Q: How does a binder grip a site made entirely of loops, where charged side chains mix with threonines, glycines and a few rings? The target is a CGGC domain-containing protein from Desulfatibacillum, and the binder is a 65-residue minibinder.

Target: MEKIGIIRCEKNETTCPLVGCIKPIAGKAQAYKDYEDPQLMGVFTCRCPGDNVVELAGIMKKKGIEFIHFPTCLFSTKTEDGWASEPGGFCGKLPELMKAVHEATGLPVVAGTGHLPKGHIVEVVK

Starting binder: GPPDSPEADALLEEILRRFRAGHDELRRRGYPWGSLEISALIREHWEMAKRIGRPEEFNAFWRSL

Co-folded model of the target and the binder:
């Protein structure tokens, strides 16, 4: 059983309930396809520009979370035909945040949840 | 003209001004970040910025809002 945490972005916190991020977990779809039995254990919000993210990740690790995911909308933008990698998503510093979270916790950090752009290769810092 | 010229600076400032105005109007009408409408506005202005060689400055701007 893989214990999953999500660190979402504050930019759409008040309008997005993360259905697209969470629903694929049960189906082992999208960024979760290679897990055996993924279970969502918690969600935190990154407060831009992300000074809090390492602290949040530390709490997740302490609570037993084993994999930390950042939502697809941080690096992709919605289109009428799905999601596209260009010009990217909400977060201009996602690689930096992922590296910081991995360095602080030792946990694998995954860029992606649901709605991956077609043909997208999921990035993992481990 | 060249992407680092005063002419390109002026064009970028106009792209940013038009984007900001459109963004603020869509937000007032209830369209959130991540909506198709806001995303389409971003892509439209990113294409304009790309044509003058300044797409990364446009990206930095809209992400700062």
């Amino acid at each position: 059983m893989e214990k999953i945490g999500i660190i979402r972005c504050e930019k759409n916190e008040t309008t997005c309930p993360l259905v697209g991020c969470i629903k694929p977990i049960a189906g082992k779809a999208q960024a979760y396809k290679d897990y055996e039995d993924p279970q969502l254990m918690g969600v935190f919000t990154c407060r831009c520009p992300g000074d809090n993210v390492v602290e949040l990740a530390g709490i997740m690790k302490k609570k037993g979370i084993e994999f930390i995911h950042f939502p697809t909308c941080l690096f992709s933008t919605k289109t009428e035909d799905g999601w596209a990698s260009e010009p990217g998503g909400f977060c201009g510093k996602l690689p930096e945040l992922m590296k910081a979270v991995h360095e602080a916790t030792g946990l694998p950090v995954v860029a992606g949840t649901g709605h991956l752009p077609k043909g997208h290769i999921v990035e993992v810092v481990k | 003209g060249p992407p680092d010229s005063p002419e390109a600076d002026a064009l970028l400032e106009e792209i940013l001004r038009r984007f900001r105005a459109g963004h603020d109007e869509l937000r007032r009408r209830g369209y959130p970040w991540g909506s198709l409408e806001i995303s389409a506005l971003i892509r439209e202005h990113w294409e304009m910025a790309k044509r003058i060689g300044r797409p990364e400055e446009f990206n930095a701007f809209w992400r700062s809002l």

A: Such loops offer exposed backbone for hydrogen bonds and small patches for packing, but polar groups that give up water need new partners. Every structure and outcome here is predicted, and none is measured. Each step is compared with the parent, the best design so far.

Q: Do G34Q, W46Y and W62Y together do anything to binding?

A: Yes, predicted binding weakens greatly. In the parent, the binder's loop residue G34 grazes target K78 and F90, W46 in helix 2 rests on E86 and P87, and W62 in helix 3 covers G89 and F90. The variant cannot be placed reliably, so contacts offer no explanation.

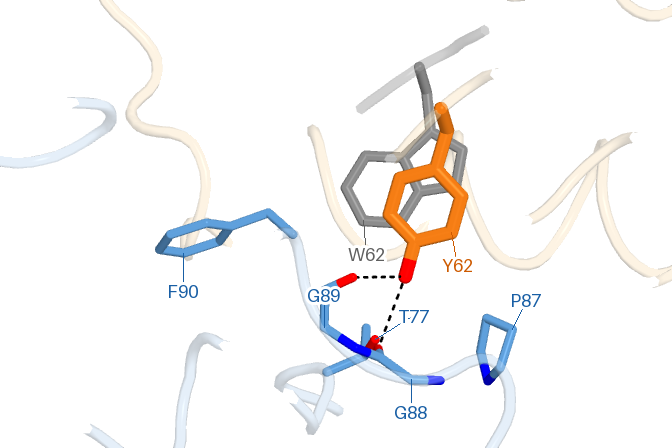
W62Y near target T77 and P87 to F90, with the old side chain gray, the new one orange and target residues blue. Here and below, any dashes link polar atoms that lie close in one sampled model; the text counts only contacts that most of the models share.

Q: True or false: E13A, G34Q and W46Y would cost some binding.

A: True, predicted binding drops. Position 13, in helix 1, stays off the interface. Q34 hydrogen-bonds to target N12 and Y46 to E86, but binder P32 leaves T15, S39 leaves K78, and R63 loses its bond to the P87 backbone. Those losses may outweigh the gains.

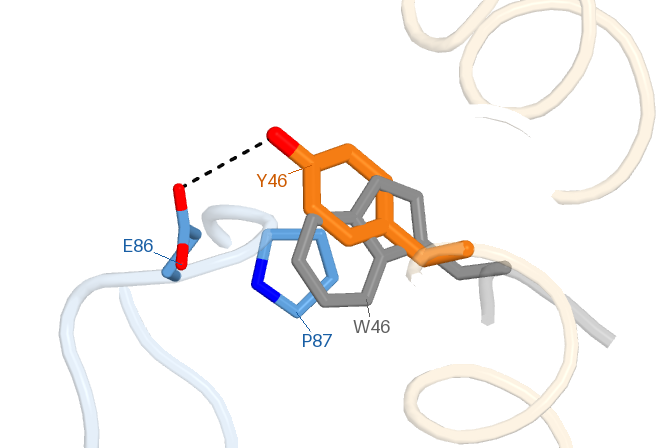
W46Y beside target E86 and P87.

Q: Where does W62Y alone stand relative to the parent?

A: Behind it, as modelled. Tyrosine touches target P87 and G89 and hydrogen-bonds to the backbone of G88 and G89, but both it and binder R63 lose F90. Uncovering that ring may be the cost.

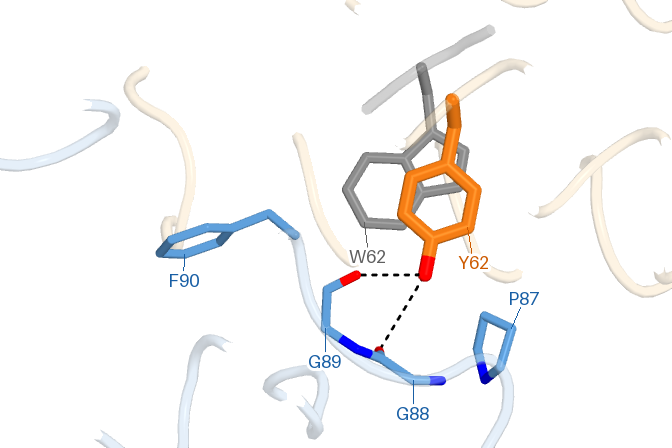
W62Y with target P87 to F90.

Q: Do W62V, R63I and L65Y affect binding?

A: Yes, it is predicted to be far weaker, with no dependable placement. Valine removes a large ring, isoleucine cannot reproduce R63's hydrogen bonds to the target's P87 and G89 backbone, and terminal L65 only skims K11 in the parent. Their shares cannot be separated.

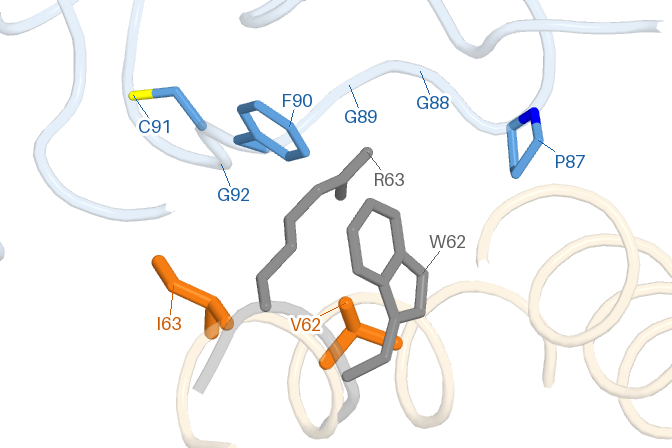
R63I and W62V, laid onto the parent's pose, near target P87 to G92.

Q: True or false: P32G, G34Q and W46Y would cost binding.

A: False, predicted binding improves, and this becomes the parent. G32 nearly releases target T15, while Q34 hydrogen-bonds to its side chain and backbone and touches C16. Y46 bonds to E86, binder K50 forms a salt bridge there, and S39 bonds to the K78 backbone. Since G34Q and W46Y also appear in losing variants, glycine's flexibility may be what lets them settle.

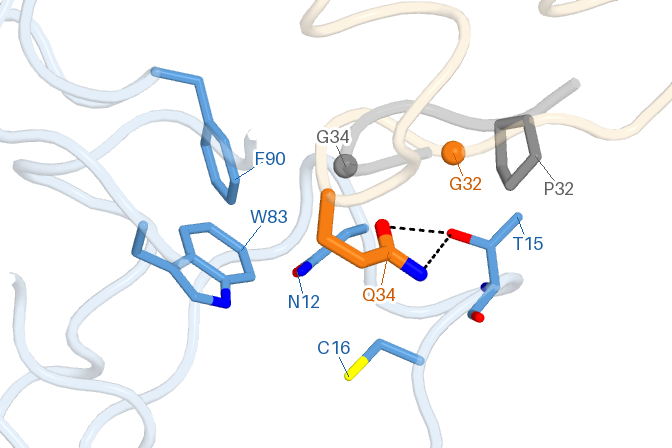
G34Q and P32G near target N12, T15, C16, W83 and F90.

Q: Where does a variant with D9A, H23F and W62Y stand?

A: Ahead in the predictions, so all three carry forward. Positions 9 and 23, in helix 1, make no lasting target contact, though alanine generally suits a helix better than aspartate. Y62 bonds to the G89 backbone and this time keeps F90. Tyrosine's value may depend on its background, or the helix 1 substitutions may supply the gain.

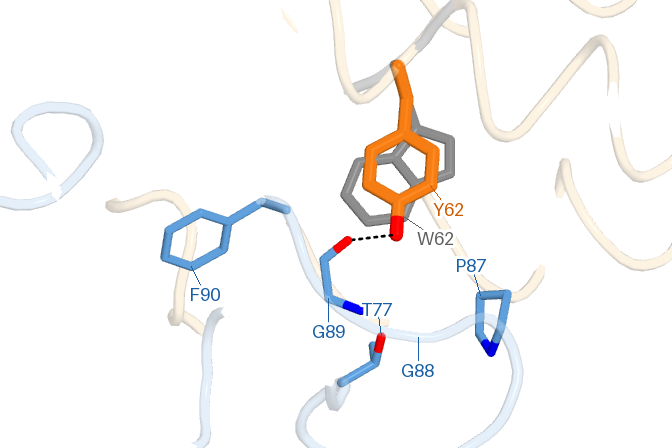
W62Y alongside target T77 and P87 to F90.

Q: Does R43K do anything to binding?

A: Yes, it weakens it in the model. R43, in helix 2, lies against target T77 and T79 and now bonds to the K78 backbone. Lysine merely brushes E86 and P87, and S39's bond to K78 goes too. The charge is unchanged, so arginine's reach and flat hydrogen-bonding tip probably matter.

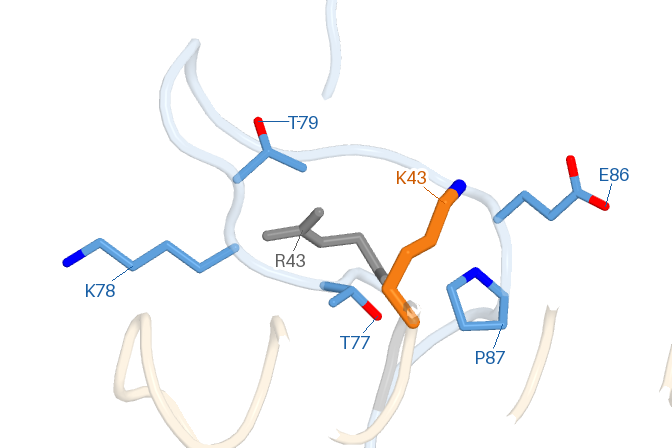
R43K with target T77 to T79, E86 and P87.

Q: True or false: N59A would cost binding.

A: False, the predictions show a gain, making this the parent. N59, in helix 3, scarcely reaches target P87, and alanine has no stable contact. Y62 shifts from F90 to P87, and Y46 loses its E86 bond. These changes hardly explain the gain; alanine may steady the helix.

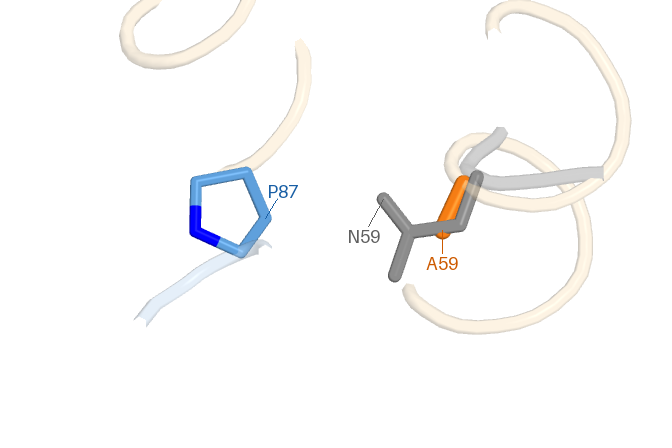
N59A near target P87.

Q: Where do L36A, E47Y and Y62F leave the binder?

A: Far behind the parent, as computed. In helix 2, A36 abandons leucine's contacts with target K78, T79 and E80. F62 lacks the hydroxyl that bonds to G89, and Q34 loses its T15 bonds. Y47 removes a negative charge near E86, but any relief is evidently insufficient.

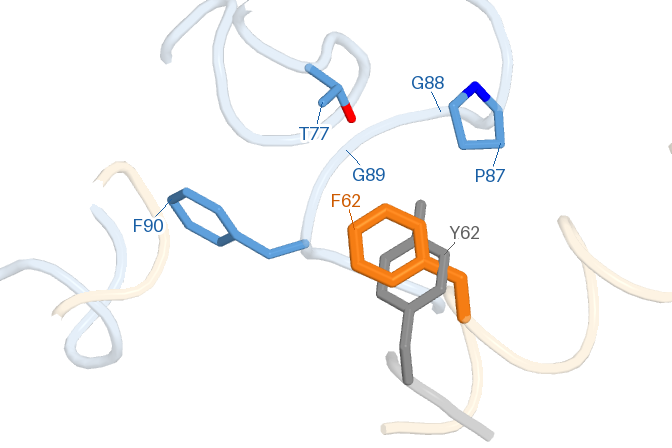
Y62F near target T77 and P87 to F90.

Q: Do L36K, S39W and Y62W change binding?

A: Yes, they are predicted to weaken it sharply. K36 loses leucine's patch, perhaps repelled by target K78. W39, in helix 2, still touches K78 but lacks serine's backbone bond, and Q34's T15 bonds vanish. W62 reaches F90 and bonds to G88 and G89 without rescuing the set.

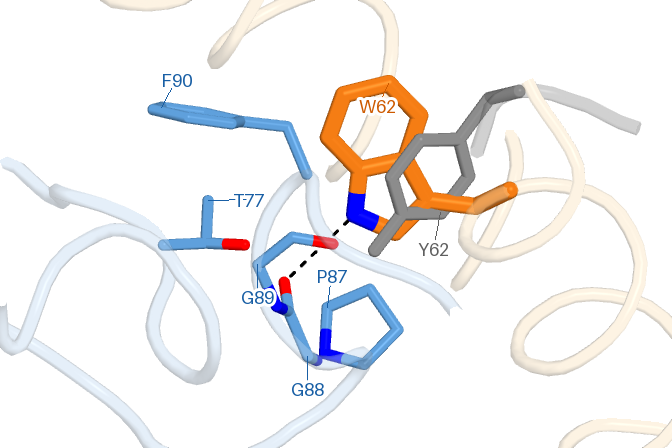
Y62W near target T77 and P87 to F90.

Q: True or false: L36V, I42E and Y46T would cost binding.

A: True, much predicted binding is lost. V36 reaches only target K78, and T46 keeps P87 but drops E86. E42, replacing a marginal helix 2 contact, bonds to T77, while R43 leaves that residue. Shorter, beta-branched side chains may suit both the surface and the helix poorly.

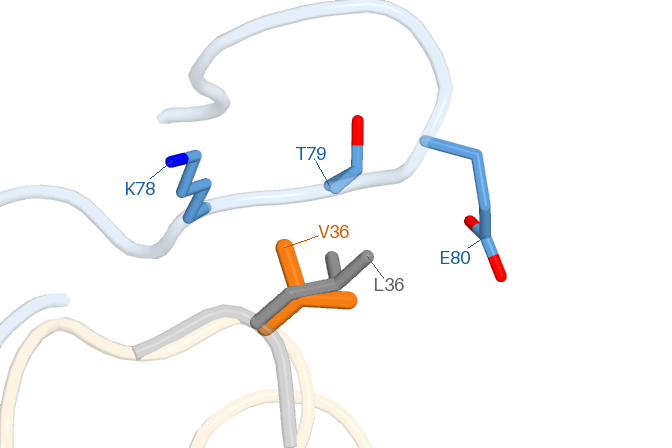
L36V beside target K78, T79 and E80.

Q: Where does the Y46F, E47D and Y62W variant stand?

A: Far behind in the predictions. F46 keeps target E86 and P87, D47 withdraws from E86, and W62 spreads over P87 to F90. Yet Q34 loses its T15 bonds and L36 leaves T79, suggesting that a closer fit on one loop can disturb the others.

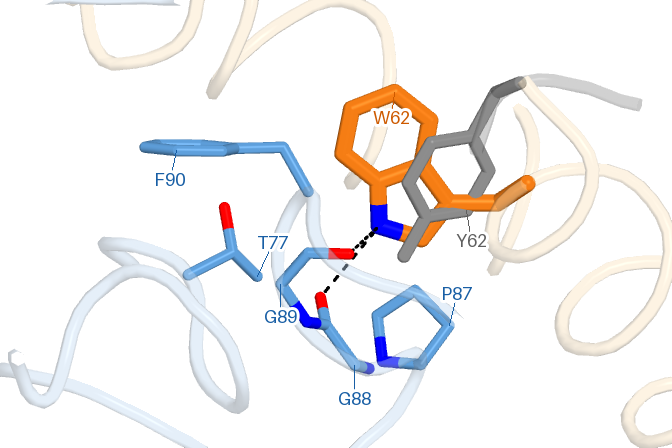
Y62W against target T77 and P87 to F90.

Q: Does W33Y affect binding?

A: Yes, modelled binding falls steeply. Either ring at this binder loop position touches target K11 and F90, but with tyrosine, Q34 trades its T15 bonds for contact with C73 and W83, and L36 leaves T79. The larger indole may hold the loop in register.

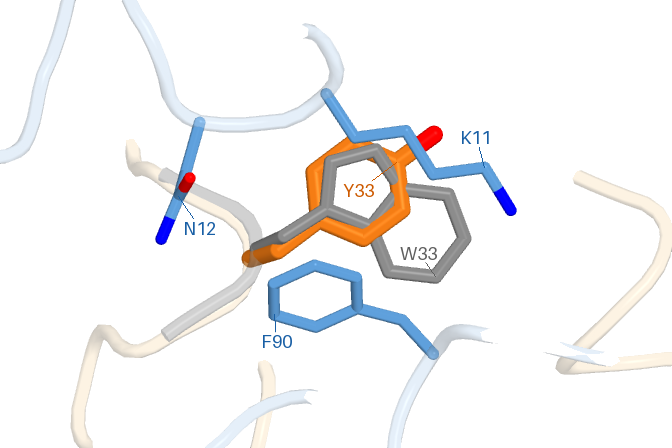
W33Y with target K11, N12 and F90.

Q: True or false: L65M would cost binding.

A: True, and the predicted loss is large. Both side chains only graze target K11, so the local contacts do not explain it. Farther away, Q34's T15 bonds and L36's T79 contact disappear.

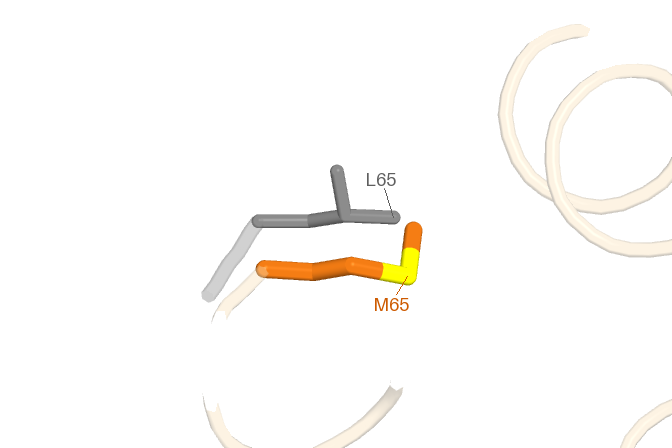
L65M, with no target residue close enough to be drawn.

Q: Where do Q34M, K50S and L65E put the binder?

A: Far behind by prediction, without a trustworthy bound arrangement. Methionine cannot replace glutamine's bonds to target T15, and serine cannot form the salt bridge from helix 2 to E86. E65 also alters a sensitive position, so no single cause emerges.

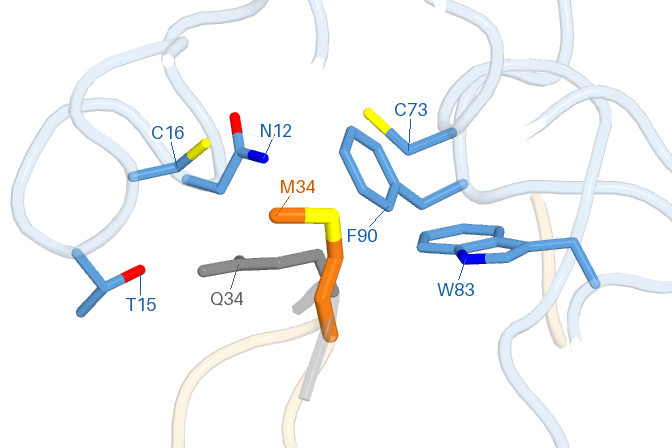
Q34M near target N12, T15, C16, C73, W83 and F90.

Q: Do L36H, I42V and E47Y do anything to binding?

A: Yes, computed binding is much weaker. H36 retains only target K78, while V42 and Y47 hardly meet the target. Binder S39 and R43 both lose their K78 backbone bonds, possibly because histidine seats helix 2 less well than leucine.

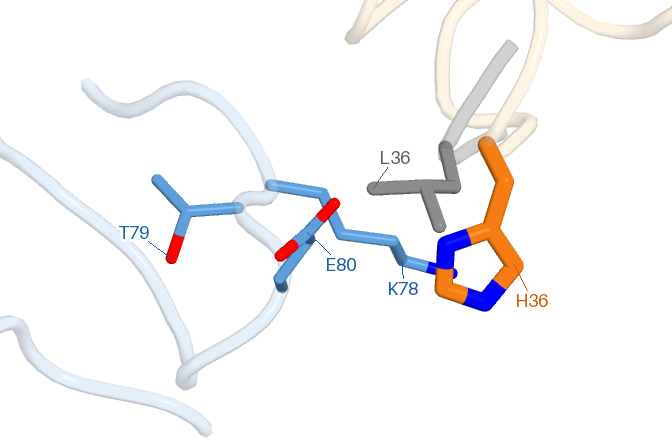
L36H beside target K78, T79 and E80.

Q: True or false: R43G, E47R and L65M would cost binding.

A: True, heavily so in the model. G43 gives up arginine's hold on target T77 to T79 and may loosen the helix. R47 finds no lasting partner despite the nearby E86, and Q34's T15 bonds break. M65 remains peripheral, but that substitution is already costly alone.

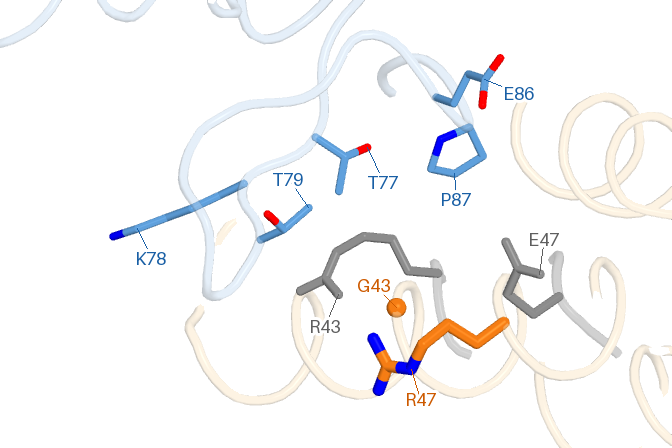
R43G and E47R near target T77 to T79, E86 and P87.

Q: Where does the W33E, Q34R and Y46S variant stand?

A: Far behind as predicted, with its position on the target unresolved. It removes the rings that cover target K11 and F90 and rest on E86 and P87, and puts a longer, charged residue at the T15 contact. Any of these could be responsible.

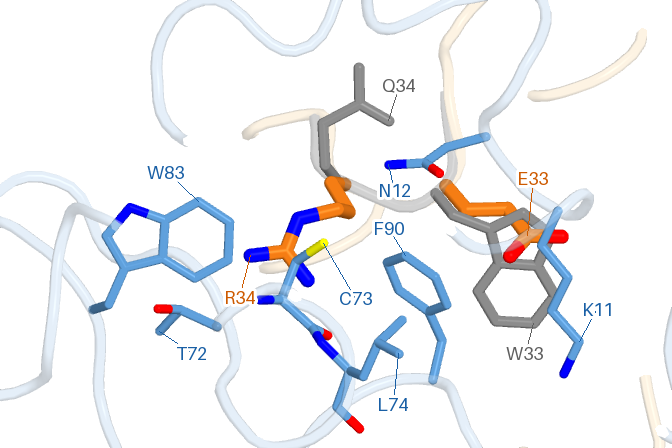
Q34R and W33E, laid onto the parent's pose, near target K11, N12, C73, W83 and F90.

Q: Do W33F, L36P and Y62F change binding?

A: Yes, predicted binding is far poorer, and no reliable complex emerges. F33 offers target K11 and F90 a smaller ring, P36 may distort helix 2, and F62 cannot make the hydroxyl bond to G89. Their effects remain entangled.

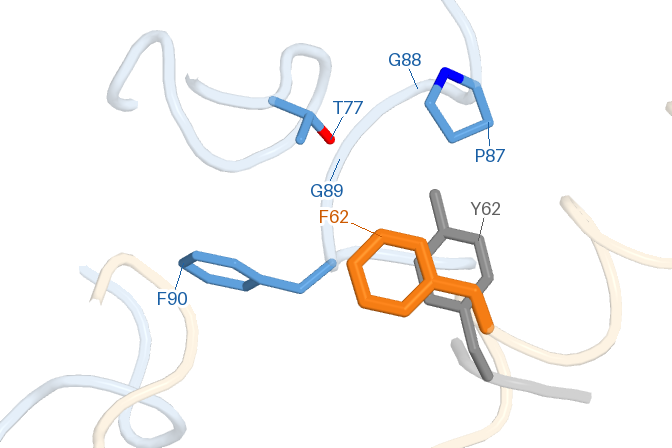
Y62F beside target T77 and P87 to F90.

Q: Which design is best overall?

A: The parent from the N59A step, carrying D9A, H23F, P32G, G34Q, W46Y, N59A and W62Y. It has a confidently modelled interface and is predicted to bind far better than the start.

Final binder: GPPDSPEAAALLEEILRRFRAGFDELRRRGYGWQSLEISALIREHYEMAKRIGRPEEFAAFYRSL

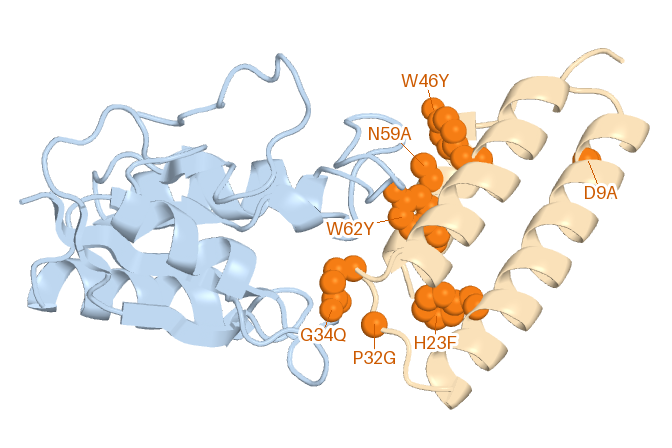
The final complex, with the target pale blue, the binder pale orange and side chains that differ from the start as orange spheres.

Q: What does this target want from a binder?

A: The predictions favor holding several loops at once. In the binder's loop, they favor tryptophan at 33 against target K11 and F90, and glutamine at 34 bonding to T15, with glycine at 32. Along helix 2, they favor leucine at 36 across K78 to E80, serine at 39 and arginine at 43 bonding to the K78 backbone, tyrosine at 46 on E86 and P87, and lysine at 50 pairing with E86. In helix 3, they favor alanine at 59, with Y62 and R63 bonding to the backbone around G89, although tyrosine loses to tryptophan in the starting background.

Much of this rests on grouped substitutions. The clearest things to avoid, each tested alone, are W33Y, R43K and L65M. Every variant that replaces L36 or E47 also fares badly, though always with other substitutions. Above all, the predictions favor preserving the hydrogen bonds to target T15 and K78, since added contacts elsewhere repeatedly fail to make up for losing them.